# Editing a minibinder against a DUF4219 domain-containing protein

The target was a DUF4219 domain-containing protein from *Neocallimastix californiae*.

Target sequence: MSINNNENIISSNKFLNGSNYRIWYDSIKTVVEQLELEEYLEKDVVQELYDNDPTNIEAIKKAKRENKRVRLIIINSITPKIHEDIRGIEAASAIIESLKTEYNSEANDLTQWINKLTTIKARTENEIPTTCKKMIKIFSNMKEAKAPMEEKEKVKYFLRALPTSYKSKFILDSDIIVDSLYNKIKEDLKL

Starting binder: MSDEELLQEALERLLAEAAEGIRPVNANAELFTDEEQSDILERFFREVRERVLREYERRRREARQ

Predicted complex (target, then binder):
């Protein structure tokens, strides 16, 4: 059988991911500080110079060059997929803010996701569609953060979240997966 | 060594080489236009990233054996 090469090398590297933003940022900051360019991580230096005196051409030009160097460090420390998310952003500080919002959020905290999974429950059949969508979103977030939950565990949380009387409507294979289970639920509820 | 630890080492190596590549371009900035400096650095980063990721993949495969 073929070698598992379904991901190219670029897509398989996860320098920045949902569980390591702080460590990743500390590494970036260390190098940028060695280059004495740390202010480009904290503010939009180019815009600040322009706002103060737009005729200060040489200072603005220097700042654009230095911002680009910090930007290159950041871009080469993330995957192409993440690069697509920030490719319209010129200021290195704005790129960092965007990445912080996406990768240093409570939504990417595995502890928070597991806590939510243990508490999510539909009390009535009317709550089932919303409940299922919430759980599927959490599973997807965990996968995007490179901490995917094993399928048997996903099914366990999924079934636990349903009203007990509703679960008894189904005879389930021991090998069922969440997608198949969700499809059965949608058919039953005519969604 | 875990996959996450191997990736972090690769990142730190990439970043260390980045600093080493930027310093001489800064020191010799008068020899290059802004566009040439950008081209030099972009090519340099691409080459370093490729090498570091290749080494990371090699170490990952060996760790799985």
């Amino acid at each position: 059988m073929s070698i598992n090469n379904n991901e190219n090398i670029i897509s398989s590297n996860k320098f920045l991911n949902g569980s390591n933003y702080r460590i990743w940022y500390d590494s970036i900051k260390t190098v940028v500080e060695q280059l004495e360019l740390e202010e480009y991580l904290e503010k939009d230096v180019v815009q600040e110079l322009y706002d103060n005196d737009p005729t200060n051409i040489e200072a603005i030009k220097k700042a654009k060059r230095e911002n680009k160097r910090v930007r290159l460090i950041i871009i080469n420390s993330i995957t192409p997929k993440i690069h697509e998310d920030i490719r319209g952003i010129e200021a290195a500080s704005a790129i960092i803010e965007s990445l912080k919002t996406e990768y240093n959020s409570e939504a990417n905290d595995l502890t928070q996701w597991i806590n939510k999974l243990t508490t999510i429950k539909a009390r009535t059949e009317n709550e089932i569609p919303t409940t299922c969508k919430k759980m599927i979103k959490i599973f997807s977030n965990m996968k995007e953060a490179k901490a995917p939950m094993e399928e048997k565990e996903k099914v366990k949380y999924f079934l636990r979240a349903l009203p007990t009387s509703y679960k008894s409507k189904f005879i389930l294979d021991s090998d069922i997966i969440v997608d198949s289970l969700y499809n059965k639920i949608k058919e039953d509820l005519k969604l | 060594m875990s996959d996450e630890e191997l990736l972090q080492e690769a990142l730190e190596r990439l970043l260390a080489e980045a600093a080493e590549g930027i310093r001489p371009v800064n020191a010799n900035a008068e020899l290059f236009t802004d566009e040439e400096q950008s081209d030099i650095l972009e090519r340099f980063f691409r080459e370093v990233r490729e090498r570091v990721l290749r080494e990371y993949e090699r170490r990952r495969r060996e760790a799985r054996q």

All structures and outcomes here were computed from predicted models of the complex, not measured in an assay.

## Around target R69 and L35

Trial 1 tested L41Q in the binder's second helix. Relative to the parent sequence (the best design so far, here the starting one), the edit gave a far poorer predicted binder. L41 had rested against target R69 and L72, whereas the variant could not be placed reliably on the target. A polar amide probably substituted badly for leucine beside these largely aliphatic side chains.

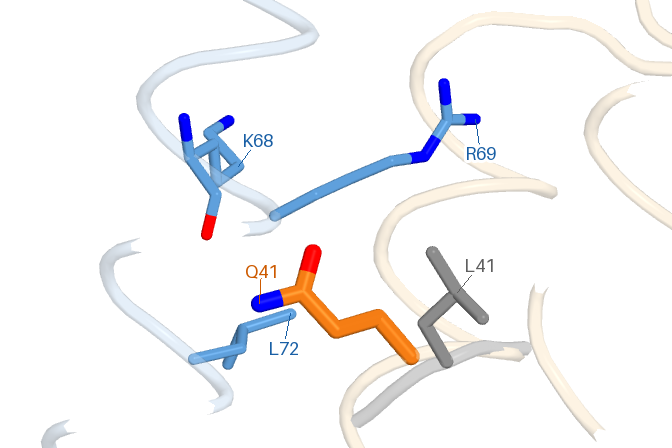
L41Q laid onto the parent's pose near target K68, R69 and L72, with the old side chain gray, the new one orange and target residues blue, as in all close-ups. Here and below, any dashes link polar atoms that lie close in one sampled model; the text follows the consensus of the predictions, so the two can differ.

Trial 2 combined A10L and R23Q in helix 1, which greatly hindered predicted binding. A10 had only grazed target F15, and R23 had brushed target Q34 and L35. The variant had no dependable binding mode, and such light contacts did not reveal which edit was responsible.

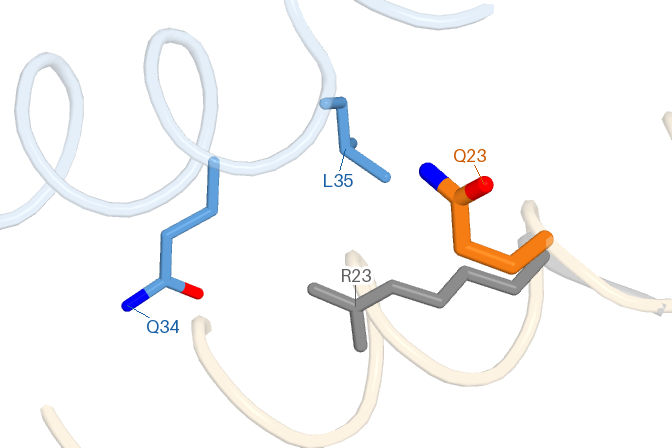
R23Q laid onto the parent's pose beside target Q34 and L35.

In trial 3, predicted binding of the V25F variant was severely impaired. V25, in helix 1, had made marginal contact with target R69, and with phenylalanine there the arrangement of the complex became uncertain. The larger ring may have crowded the surroundings of R69, which accepted hydrogen bonds from binder N26 and Q37 or donated them in return.

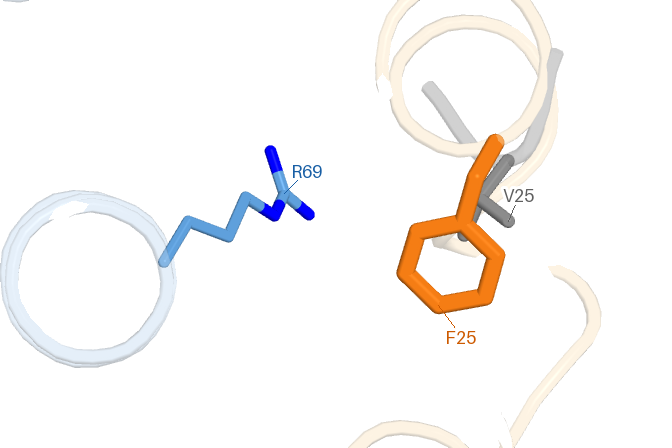
V25F beside target R69.

Trial 4 applied L41M and yielded a much looser predicted binder. Methionine preserved hydrophobicity, yet no trustworthy complex replaced the one in which leucine met target R69 and L72. Together with L41Q, this suggested that the site needed leucine's branched shape as well as its nonpolar character. The starting design remained the parent sequence.

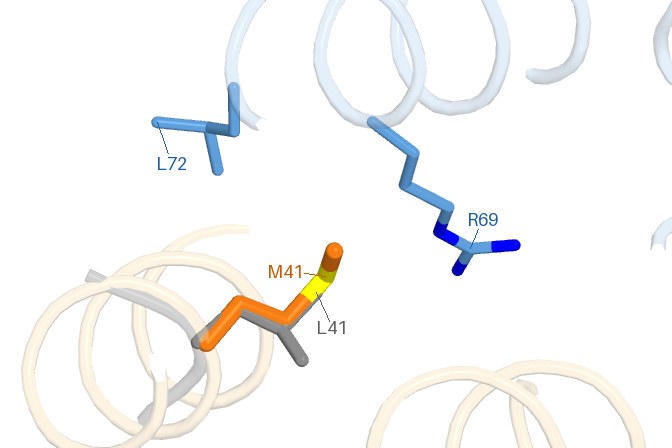
L41M beside target R69 and L72.

## Along helix 2 to the target's N-terminal region

In trial 5, Y56F made the design a better predicted binder than the parent sequence. Y56, late in helix 2, had lacked a steady target contact. F56 settled against target S12, and binder R49 gained packing against target N76. Removing the hydroxyl may have let the ring approach without the cost of shedding water from a polar group. The edit was carried forward.

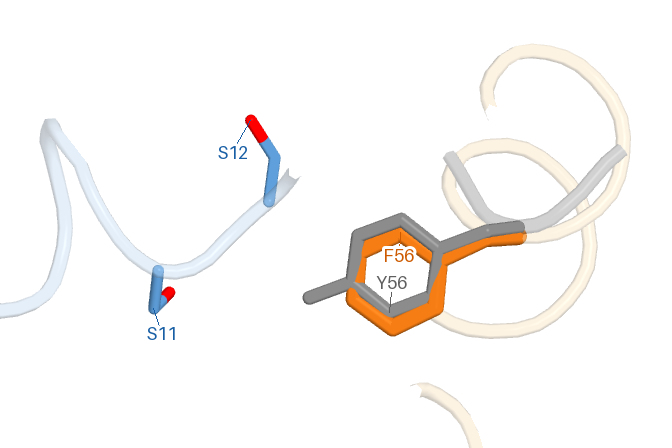
Y56F near target S11 and S12.

Trial 6 joined S38R, L41A and F56Y, which together strongly hindered predicted binding and left the binder's placement unresolved. S38 had lightly touched target K68, so arginine brought like charges together. Alanine shortened the side chain that had covered target R69 and L72, and tyrosine reversed the preceding edit beside target S12. Each was a plausible liability, but their shares could not be separated.

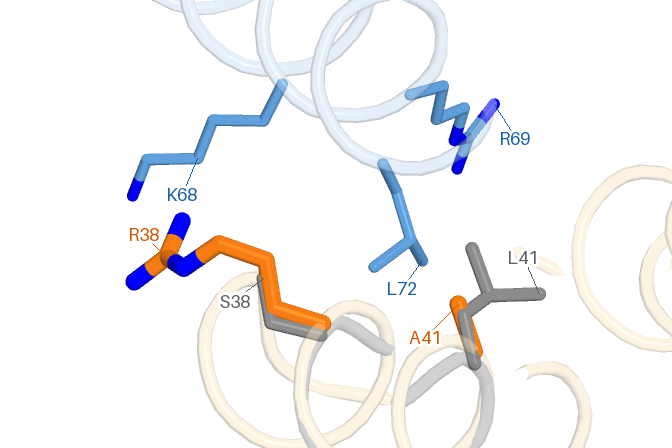
L41A and S38R laid onto the parent's pose near target K68, R69 and L72.

In trial 7, the variant carrying A10G and L53M was badly impaired in predicted binding. In the parent sequence, A10 had lain against target F15, and L53 against target N13 and F15. No reliable complex emerged after the edits. Glycine could have loosened helix 1 and removed a small hydrophobic contact, while flexible methionine may have fitted F15 less snugly than a branched residue.

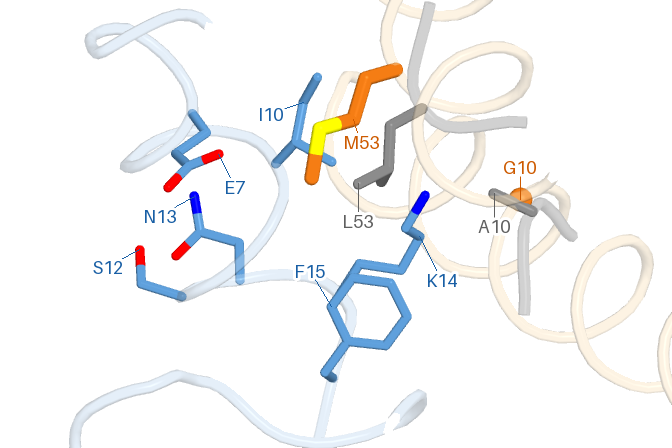
L53M and A10G near target N13, K14 and F15.

Trial 8 introduced N26D and L53I, yielding a tighter predicted binder. The hydrogen bond from binder N26 to target R69 became a salt bridge, as suits a carboxylate facing arginine. I53 kept leucine's contacts with target N13 and F15. Elsewhere, binder L11 shifted from target S77 to S27 and binder L14 reached S77, while the binder's L7 contact with target K14 and D34 salt bridge to target R65 disappeared. The new charge pair was an attractive explanation, although neither edit was tested alone. Both entered the parent sequence.

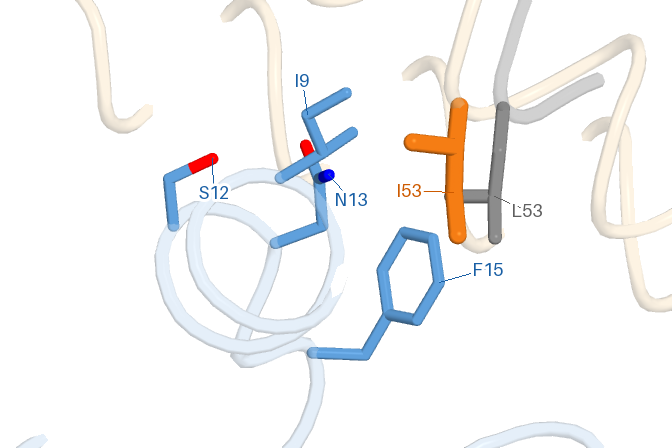
L53I near target I9, S12, N13 and F15.

## The surface around target N76

In trial 9, E17L and A18M in helix 1 together produced a better predicted binder than the parent sequence. Position 17 had no lasting target contact before or after. A18 had none either, but M18 reached target I73 and N76, suggesting that the longer nonpolar side chain filled unused space. The binder also regained L7 against target K14, Q8 against I23 and the D34 salt bridge to R65, while its A10, L11 and L14 lost contact with target F15, S27 and N76, respectively. The contacts pointed to M18 without excluding a role for L17, and both were retained.

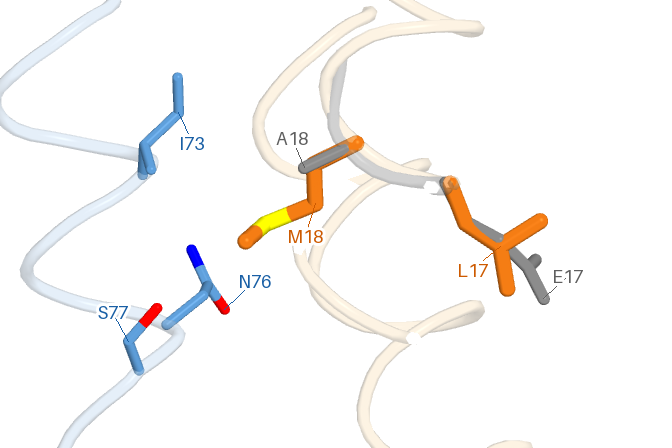
A18M and E17L near target I73, N76 and S77.

Trial 10 combined R46A, R49Q and E57R in helix 2, markedly hindering predicted binding. Position 46 still only skimmed target N76. Q49 exchanged arginine's packing against N76 for a hydrogen bond to its backbone. R57 touched and hydrogen-bonded to target S12, where glutamate had grazed I10 and N13. Binder S38 gained a hydrogen bond to target K68 and L11 met target S27, but binder L7 left target K14 and F45 left target I73. The added polar bonds perhaps failed to repay the lost packing, and the parent sequence was kept.

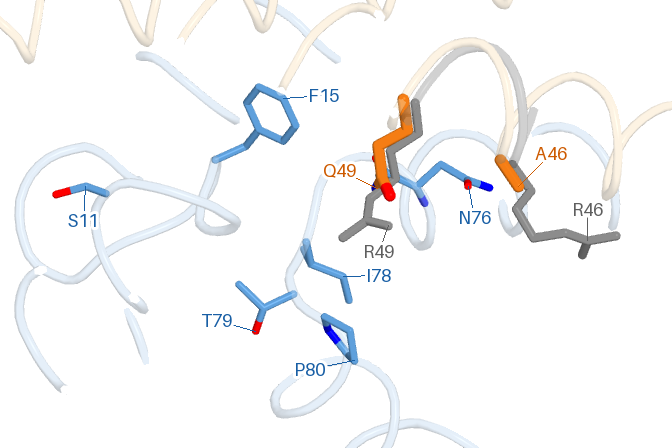
R49Q and R46A near target N76, I78 and P80.

## The hydrophobic face and target K68

In trial 11, predicted binding of the L15Y, F45L and R60P variant was heavily impaired. L15 had nestled among target S27, I28 and V31, and F45 had spanned target L72, I73 and N76. R60 had made no consistent contact. The variant could not be positioned with any certainty. Tyrosine may have overfilled the first site, leucine underfilled the second, or proline disrupted the end of helix 2.

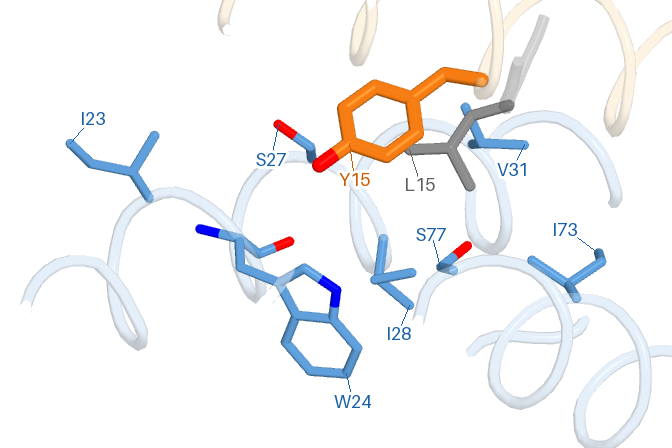
L15Y laid onto the parent's pose near target S27, I28 and V31.

Trial 12 applied E42Q in helix 2 and yielded a binder predicted to be about equivalent to the parent sequence. Glutamine gave up glutamate's salt bridge to target K68 but still leaned on target L72. That charge pair therefore appeared dispensable, perhaps because it competed with water. The edit was not adopted.

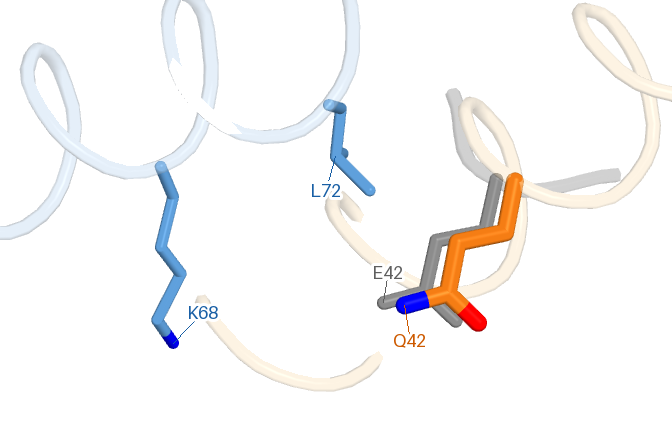
E42Q beside target K68 and L72.

In trial 13, L11R, L14S and R46L made the design a far poorer predicted binder than the parent sequence. Both leucines had contacted target F15, with L11 also meeting target W24, whereas R46 had scarcely reached target N76. The variant lacked a credible bound arrangement. Placing a charge and a small polar group against an aromatic patch was the likeliest cause, though no edit was isolated.

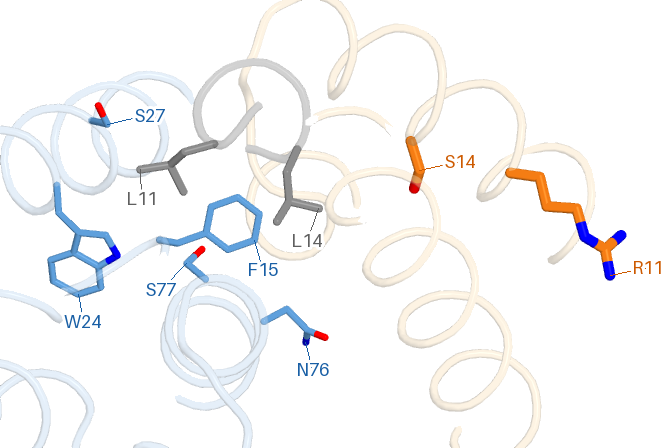
L11R and L14S laid onto the parent's pose near target F15 and W24.

Trial 14 paired L7F with R49V, which sharply hindered predicted binding. L7 had sat against target K14 and F15, and R49 along target N76, but the new complex was too uncertain to assign contacts. Phenylalanine may have been too bulky, while valine is much shorter than arginine and less suited to a helix. Either could have accounted for the loss.

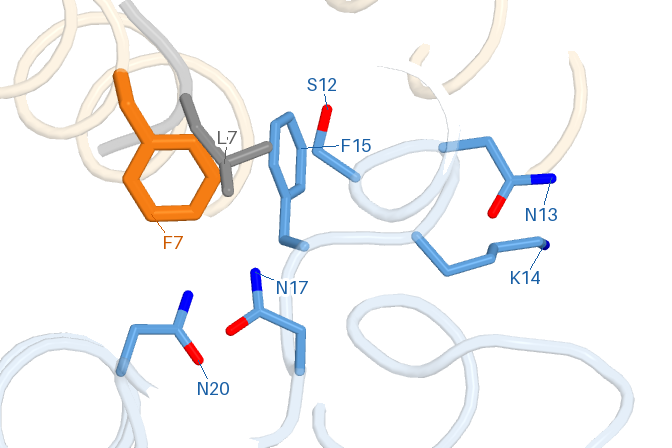
L7F near target N13, K14 and F15.

In trial 15, the variant with P24L, E30D and S38D was improved in predicted binding. Positions 24 and 30, in helix 1, formed no persistent target contacts in either design. S38 had simply rested against target K68, whereas D38 formed a salt bridge with it, and binder R23 gained contact with target L35. Charge pairing may have helped, as may removing a helix-distorting proline next to R23. All three edits were kept, without individual credit.

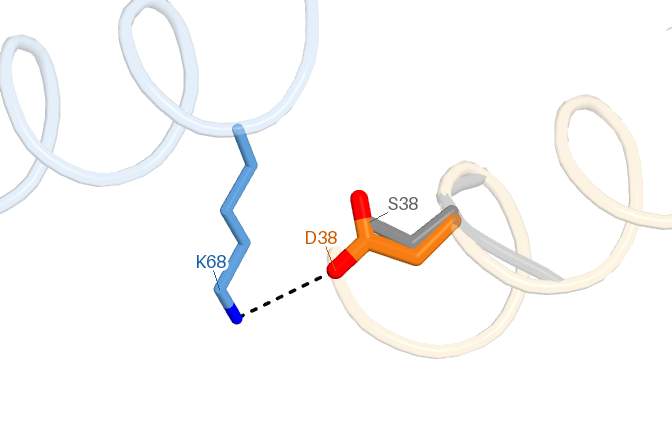
S38D beside target K68, with the old binder laid onto the new pose.

## What the target wants from a binder

The best design came from trial 15 and was predicted to bind far better than the starting one. It carried E17L, A18M, P24L, N26D, E30D, S38D, L53I and Y56F.

Final binder: MSDEELLQEALERLLALMAEGIRLVDANADLFTDEEQDDILERFFREVRERVIREFERRRREARQ

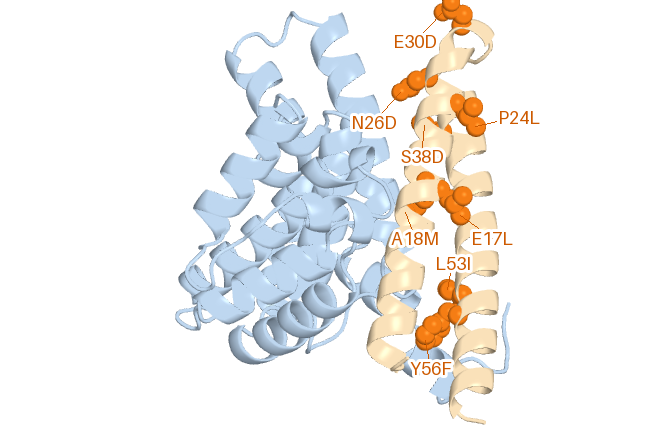
The final complex, with the target pale blue, the binder pale orange and side chains that differ from the start shown as orange spheres.

The predictions favored a closely fitted hydrophobic face. Binder L7, L11, L14 and I53 gathered around target F15, and binder L15 met target I28 and V31. Binder M18, I22 and F45 covered target I73, with R49 alongside target N76. Single edits gave the clearest preferences: leucine over glutamine or methionine at binder position 41, valine over phenylalanine at 25, and phenylalanine over tyrosine at 56, where the ring finally lay against target N13.

Facing the target's basic residues, the favored design used aspartates: binder D26 paired with R69, D34 with K61 and R65, and D38 with K68. Binder E12 also paired with target K116. Not every salt bridge mattered, since neutralizing position 42 changed little.

The predictions argued against reshaping L41 or placing an aromatic ring at 25. More tentatively, because the edits came in groups, they disfavored polar residues at 11 and 14, larger rings at 7 and 15, shorter side chains at 45 and 49, and a positive charge facing target K68.